# Designing a minibinder for the SH2 domain of mouse phosphatidylinositol 3,4,5-trisphosphate 5-phosphatase 2

Target sequence: WYHRDLSRAAAEELLARAGRDGSFLVRDSESVAGAFALCVLYQKHVHTYRILPDGEDFLAVQTSQGVPVRRFQTLGELIGLYAQPNQGLVCALLLPV

Starting binder: QRRRARANREYRRRLIERNRILQQFLQQRQVAAARRYFELARGRLPEGEAEDFADDFQNLLALYEQQQ

Predicted starting complex, target first:
């Protein structure tokens, strides 16, 4: 599910071909060095969330105001939490692409 | 590394503040106002930051619609 050199356009094409809600991948951010983009397909649209490292090298998904910030040591642990429903994303991460 | 971490924190702060404004409009059920603010604010951003801001707005809208 981790695609180091995948562009935004290529990621959206891969997820569209998978075609199933909860299909997801992680790529490197094109805009923020050292950050990642979590891309999830939901109702025929790709929803992209930034995963930003903090100053202590923990990772956090940038979520809406009022949602507690969850910090993770690894992408694998982050995906494990967001595989559960109702964690603040548009849907759960169900199908690695 | 320290300069990159500082730049990332400042980038995050800018996006969080713009997203807070969008959320305030949505909390008041003012979707049209949220869209107008988004389009105006996006037009002043570098392309990469504008794309990140658009991702954030799409996510906020989807969550708002799930709760209606």
């Amino acid at each position: 599910w981790y695609h180091r050199d995948l562009s935004r356009a290529a990621a959206e094409e891969l997820l569209a071909r998978a075609g199933r809600d909860g299909s997801f991948l992680v790529r490197d951010s094109e805009s923020v060095a050292g950050a990642f983009a979590l891309c999830v397909l939901y109702q025929k649209h790709v929803h992209t969330y930034r995963i930003l490292p903090d100053g202590e090298d923990f990772l956090a998904v940038q979520t809406s105001q009022g949602v507690p910030v969850r910090r993770f040591q690894t992408l694998g642990e982050l995906i494990g939490l967001y595989a559960q429903p109702n964690q603040g994303l548009v849907c759960a991460l169900l199908l690695p692409v | 590394q320290r300069r990159r971490a500082r730049a990332n924190r400042e980038y995050r702060r800018r996006l969080i503040e713009r997203n807070r404004i969008l959320q305030q409009f949505l909390q008041q059920r003012q979707v049209a106002a949220a869209r107008r603010y988004f389009e105006l604010a996006r037009g002043r951003l570098p392309e990469g930051e504008a794309e990140d801001f658009a991702d954030d707005f799409q996510n906020l809208l989807a969550l708002y619609e799930q709760q209606q």

All structures and binding changes described here come from computer prediction, with no laboratory measurement.

## 1. D52R+D56E

What happens when D52R+D56E changes two aspartates in the binder's third helix?

Result: A large predicted loss, with no reliable placement of the binder. In the starting design, Asp52 forms a salt bridge with target Arg8 and hydrogen bonds with target Ser31 and Arg50, while Asp56 pairs with that same Arg50. An arginine facing these positive charges probably repels them, though the longer glutamate may also contribute.

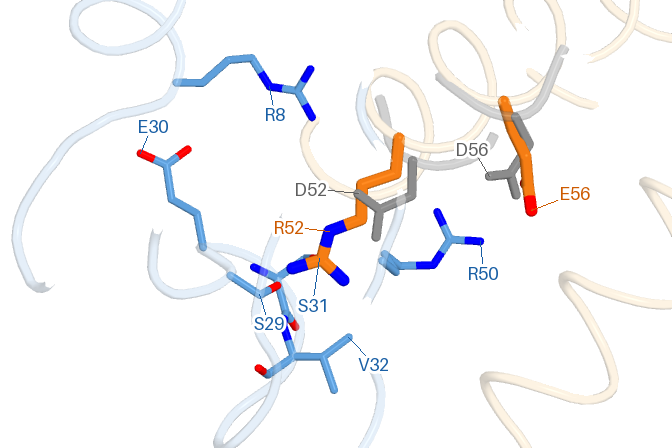
D52R+D56E laid onto the starting pose near target Arg8, Ser31 and Arg50, with old side chains gray, new ones orange and target residues blue. These views use one predicted model apiece and draw its polar contacts as dashes; the description keeps to bonds found in a majority of the models.

## 2. D55Q+Q58N

How does the starting design respond to D55Q+Q58N, also in helix 3?

Result: The model predicts a large loss. Gln55 still rests against target Thr48 but, being neutral, gives up the salt bridge Asp55 made with target Arg8. The shorter Asn58 only grazes target His47. The missing charge is a plausible cause, although the two substitutions are not separated.

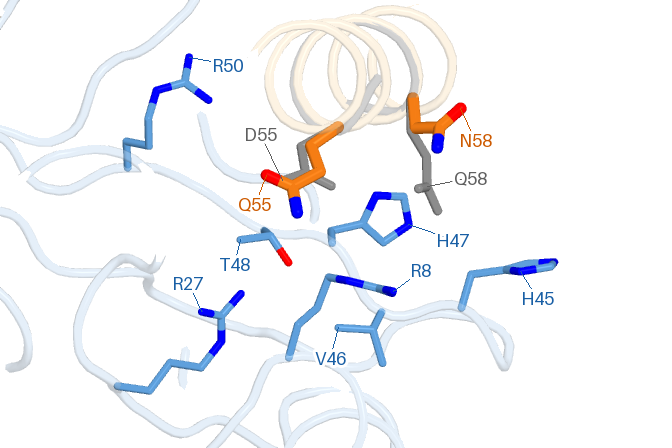
D55Q+Q58N beside target Arg8, His47 and Thr48.

## 3. R4Q+Q58W

What does R4Q+Q58W do, with one substitution in helix 1 and one in helix 3?

Result: Predicted binding is essentially unchanged. Gln4 lies against target Ala33 as the arginine did, so that contact seems not to need a charge. Despite its size, Trp58 makes less contact with target His47 than the glutamine. The starting design remains the current lead.

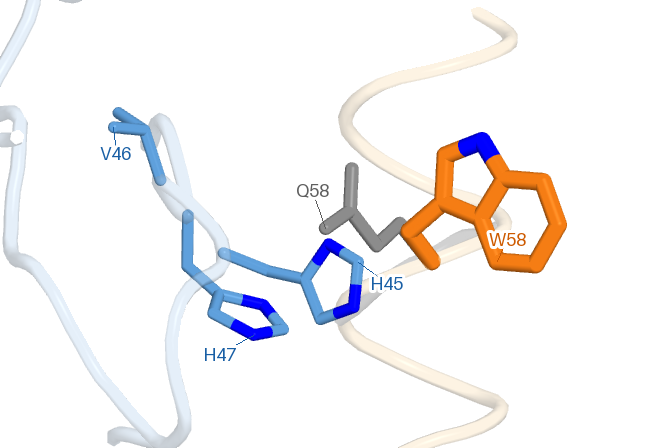
Q58W beside target His45, Val46 and His47.

## 4. Q23L+G48L

What follows when Q23L+G48L places leucines in helices 1 and 3?

Result: A predicted gain, making this the current lead. Binder Gly48 hardly reached target Ser31, whereas Leu48 settles against both Glu30 and Ser31 in that loop. Leu23 gives up the glutamine's contact with target Ser64 and its hydrogen bond to the target Gln65 backbone. Elsewhere, binder Gln58 gains a hydrogen bond to the target Val46 backbone.

The added surface at position 48 is the likelier source of the gain, and leucine also favors a helix more than glycine does. Both substitutions carry forward.

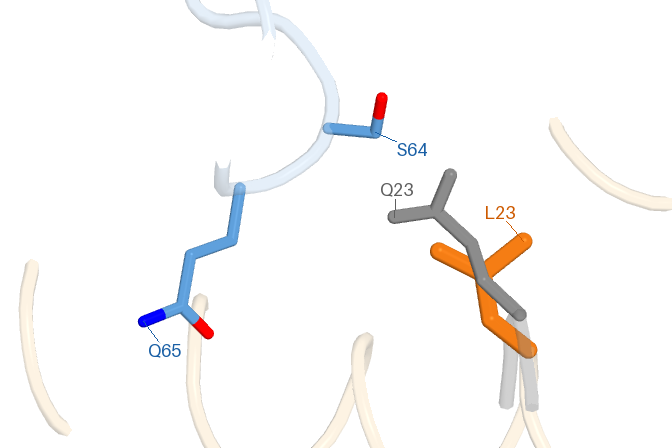
Q23L beside target Ser64 and Gln65.

## 5. Q58R+N59F

How does the current lead fare with Q58R+N59F in helix 3?

Result: The predicted loss is large. Asn59 made hydrogen bonds to His47 and the Thr48 backbone on a target strand. Phe59 touches target Tyr49, Leu89 and Val90 but cannot form those bonds. Arg58 stays against His47 without bonding to target Val46, and binder Gln66 loses its bond to the target Val90 backbone. Hydrophobic contact appears to be a poor trade for this polar network.

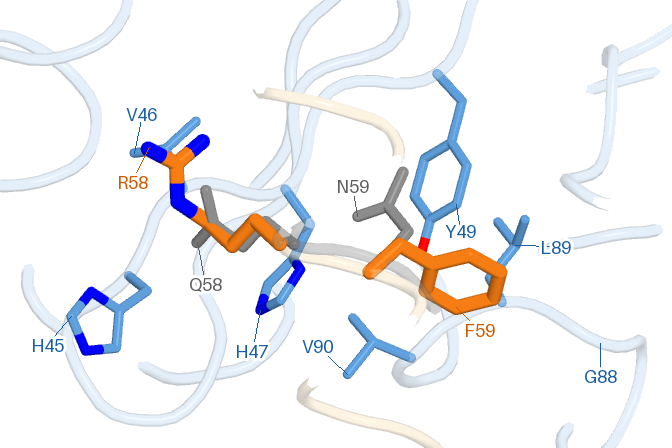
Q58R+N59F among target Val46, His47, Tyr49, Leu89 and Val90.

## 6. L15I+D55A

What is the effect of L15I in helix 1 together with D55A in helix 3?

Result: The pair brings a large predicted loss. Ile15 makes fuller contact than the leucine, meeting target Arg50 and Gln62, and neighboring helix 1 contacts rearrange. Ala55, however, has no salt bridge and scarcely reaches target Arg8 or Thr48. As in design 2, removing the charge at position 55 accompanies a steep drop, suggesting that its pairing with Arg8 matters.

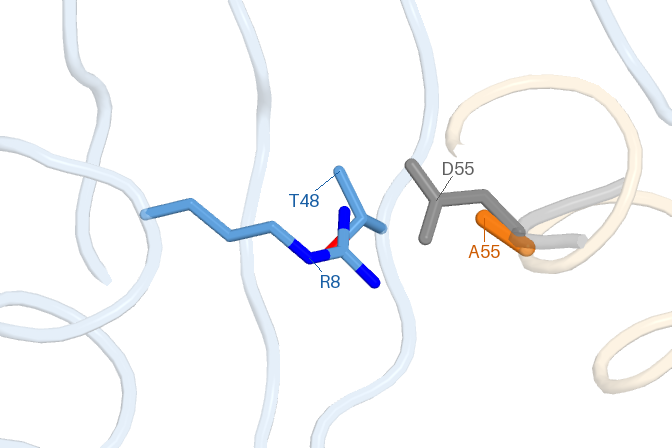
D55A beside target Arg8 and Thr48.

## 7. D56N+Q58L

Does D56N+Q58L, within helix 3, alter predicted binding?

Result: Yes, there is a predicted loss. Asn56 makes no lasting target contact where the aspartate paired with target Arg50. Leu58 keeps touching target His47 but cannot hydrogen bond to the target Val46 backbone. Binder Asp52 and Asp55 now form salt bridges with Arg50, which may cushion the loss.

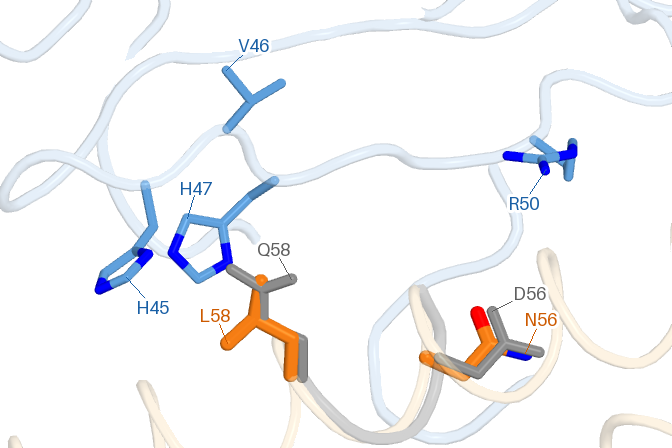
D56N+Q58L near target Val46, His47 and Arg50.

## 8. E51D+N59D

What comes of putting aspartates into helix 3 with E51D+N59D?

Result: A large predicted loss, and the model cannot settle on a bound arrangement. Glu51 formed a salt bridge with target Arg8 while lying near target Glu30, and a shorter acid may reach Arg8 less well. Asp59 resembles asparagine in shape, but its side chain cannot donate a hydrogen bond in the network with target His47 and Thr48. Either change could be responsible.

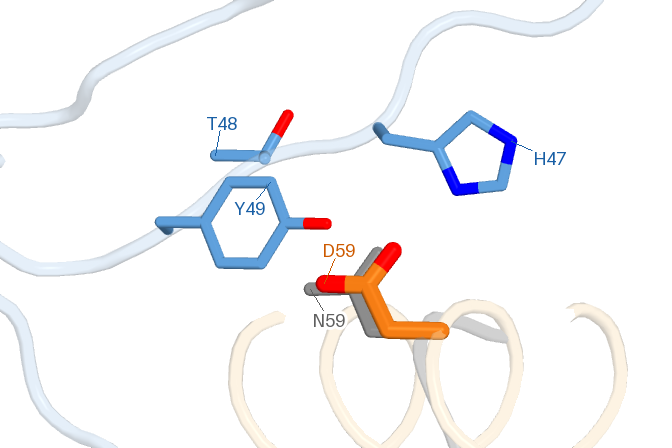
N59D laid onto the current lead's pose beside target His47, Thr48 and Tyr49.

## 9. D52Q+N59H

How do the polar helix 3 substitutions D52Q+N59H perform?

Result: They produce a large predicted loss, leaving the binder's position uncertain. Gln52 lacks the charge that paired Asp52 with target Arg8. The ring of His59 may not reproduce the asparagine's bonds to target His47 and Thr48. Polarity alone seems insufficient at one or both positions.

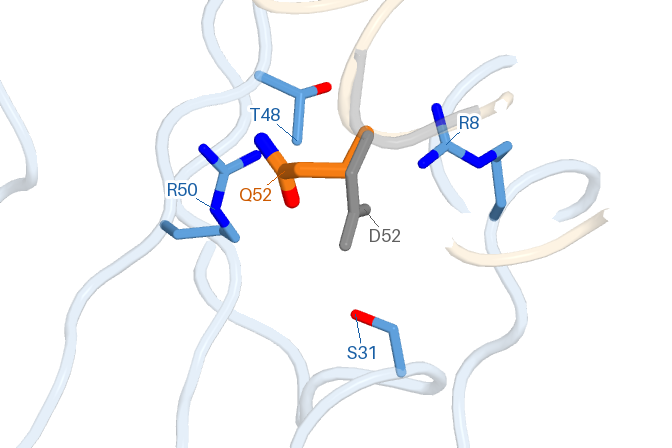
D52Q laid onto the current lead's pose near target Arg8, Ser31 and Arg50.

## 10. R12I+I16D

What happens when R12I+I16D changes two residues a turn apart in helix 1?

Result: The model predicts a gain, and this becomes the current lead with both substitutions. Ile12 keeps the arginine's contacts with target Leu52 and Gln62. Ile16 had no persistent partner, whereas Asp16 hydrogen bonds to target Gln62. Binder Tyr11 also gains contact with target Ser31, while binder Asp52 no longer leans on target Arg50.

A hydrophobic side chain plausibly suits the target's leucine, and the pair makes the binder more negative near Arg50. Neither substitution can be credited alone.

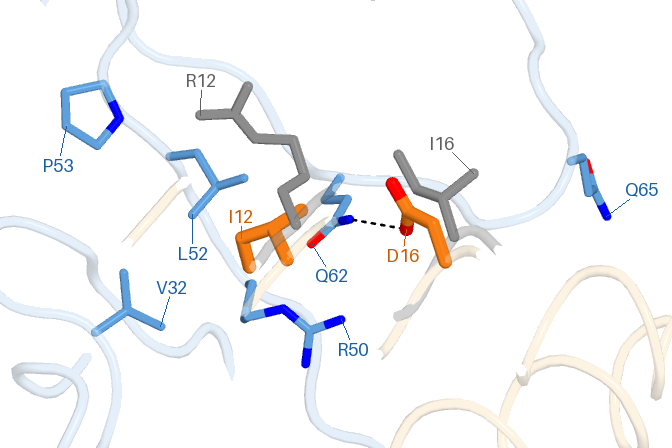
R12I+I16D near target Arg50, Leu52 and Gln62.

## 11. R4E+D56N

How does this lead respond to R4E in helix 1 combined with D56N in helix 3?

Result: The outcome is a predicted loss. Glu4 only brushes target Ala33, which the arginine lay against. Asn56 hydrogen bonds to target Arg50 in place of the salt bridge, and binder Asp52 picks up a salt bridge to that arginine. Together with design 7, this suggests that a neutral amide does not fully replace the acid at position 56.

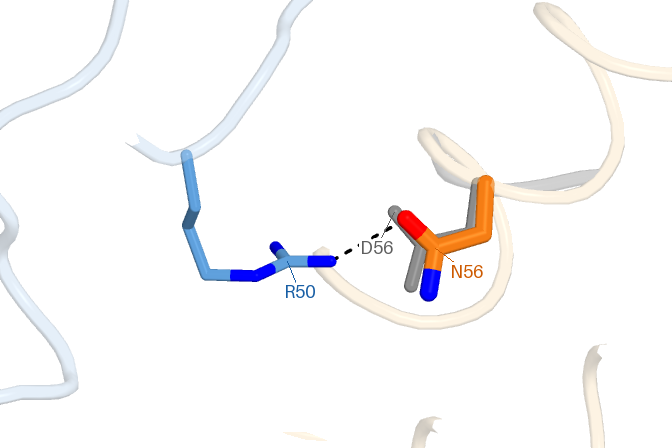
D56N beside target Arg50.

## 12. N8R+L15T

What difference does N8R+L15T make in helix 1?

Result: No appreciable predicted change, so the current lead stays. The binder's new Arg8 keeps the asparagine's contact with target Val32 and its bond to the target Ala33 backbone, and also reaches target Pro53. Thr15 hydrogen bonds to target Gln62, and binder Asp52 engages target Arg50 more fully. Binder Arg4, Tyr11 and Gln58 lose contacts, perhaps offsetting these additions.

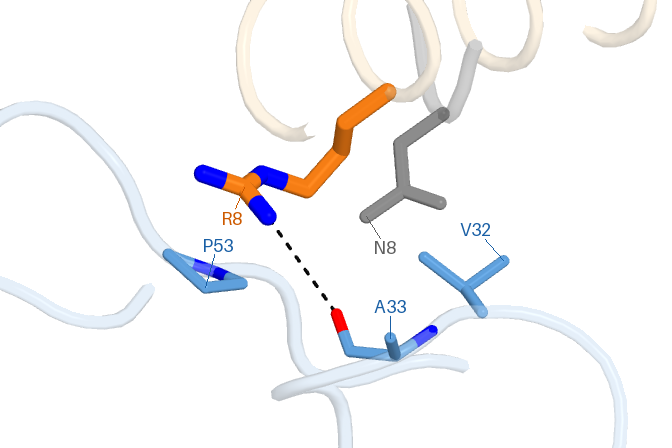
N8R beside target Val32, Ala33 and Pro53.

## 13. D56N+Q66R

What does D56N+Q66R do in the middle and near the end of helix 3?

Result: A large loss is predicted. Asn56 again replaces the salt bridge to target Arg50 with a hydrogen bond. Arg66 keeps the glutamine's bond to the target Val90 backbone and adds contact with that residue, while binder Gln58 loses its bond to target Val46. The drop exceeds those of the earlier D56N designs, hinting that Arg66 adds a cost, but the contacts do not explain its size.

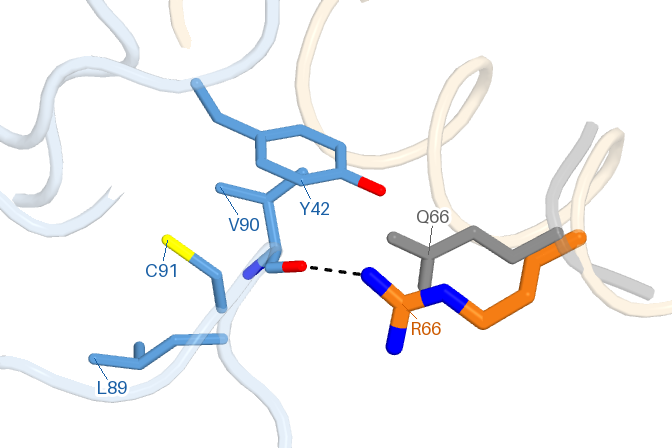
Q66R near target Tyr42, Leu89 and Val90.

## 14. N8R+G43P

What is the effect of N8R in helix 1 alongside G43P in helix 2?

Result: Predicted binding holds about level, and the current lead is kept. Binder Arg8 again preserves the interactions with target Val32 and Ala33. Neither glycine nor proline at binder position 43 has a stable target contact. Position 8 seems able to serve this loop with either a short amide or a long basic side chain.

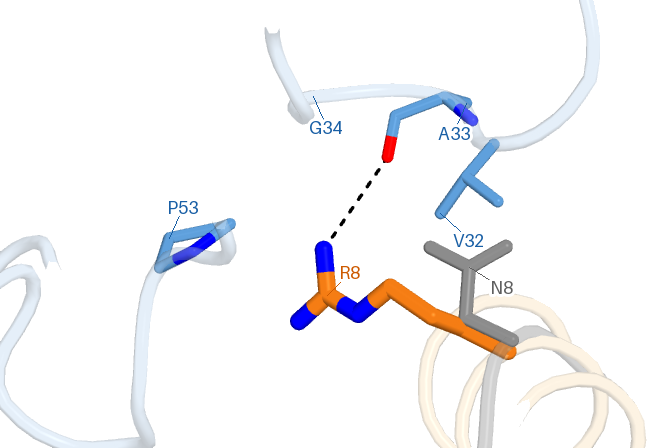
N8R near target Val32, Ala33, Gly34 and Pro53.

## 15. Q58Y+Q66L

What if Q58Y+Q66L replaces two glutamines in helix 3?

Result: The prediction barely moves, leaving the current lead in place. Tyr58 loses the bond to the target Val46 backbone and only skims target His47. Leu66 loses the bond to the target Val90 backbone and lightly touches target Tyr42 and Val90. Both hydrogen bonds therefore appear dispensable, which points toward positions 55 and 59 as the main causes of the losses in designs 2 and 5.

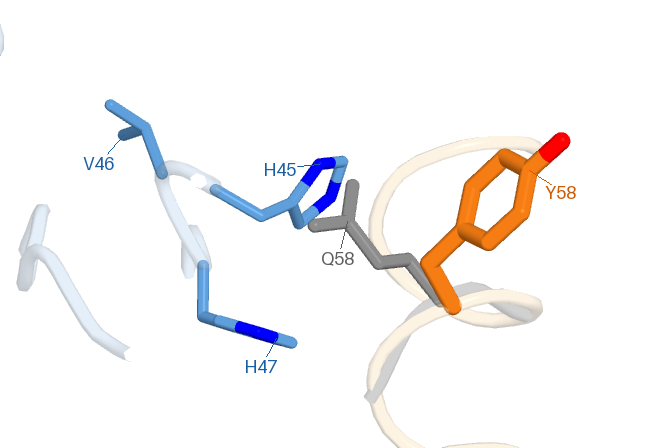
Q58Y beside target His45, Val46 and His47.

## 16. R4Y+N19H

How does the binder fare with the helix 1 substitutions R4Y+N19H?

Result: There is no clear predicted gain or loss, and neither substitution is kept. Tyr4 lets go of target Ala33, while His19 rests against target Ser64, which the asparagine hardly reached. Binder Gln58 also loses its bond to target Val46. These contacts may be minor, or their changes may cancel.

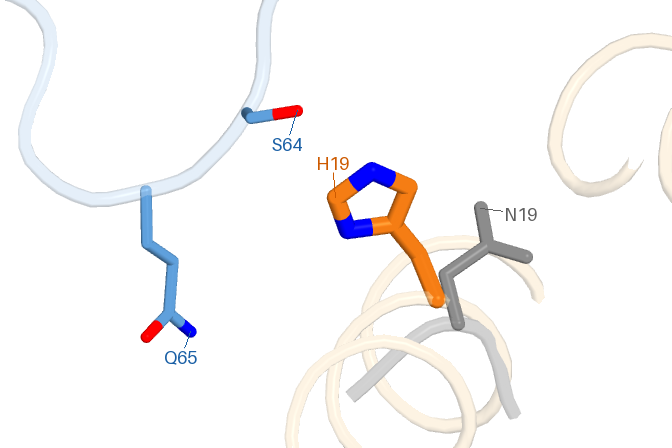
N19H beside target Ser64 and Gln65.

## The final design

The best overall is design 10, carrying R12I+I16D+Q23L+G48L. It shows a large predicted gain over the starting binder and a confidently modelled interface.

Final sequence: QRRRARANREYIRRLDERNRILLQFLQQRQVAAARRYFELARGRLPELEAEDFADDFQNLLALYEQQQ

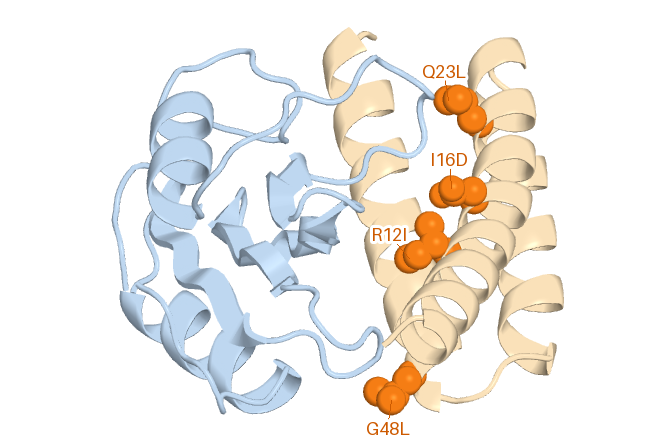
The final complex, with the target pale blue, the binder pale orange and the side chains that differ from the start as orange spheres.

## What does this target want from a binder?

The predictions favor an acidic face on binder helix 3, with Glu51, Asp52 and Asp55 pairing with target Arg8 and Asp56 with target Arg50. They also favor binder Asn59, whose small amide bonds to target His47 and the Thr48 backbone. Every design that altered one of these positions gives a predicted loss, although each carried a second substitution.

Around this core, the predictions favor a leucine at binder position 48 against target Glu30 and Ser31, a hydrophobic Ile12 against target Leu52, and Asp16 accepting a hydrogen bond from target Gln62. These arrived in paired substitutions, so their individual contributions are inferred. Binder positions 4, 8 and 58 appear more tolerant, and the original hydrogen bond at position 23 seems expendable.

The predictions argue against neutralizing or reversing the helix 3 charges, and against replacing Asn59 with a ring or an acid. Shortening Glu51, lengthening Asp56 and placing arginine at binder position 66 are also suspect, on weaker evidence.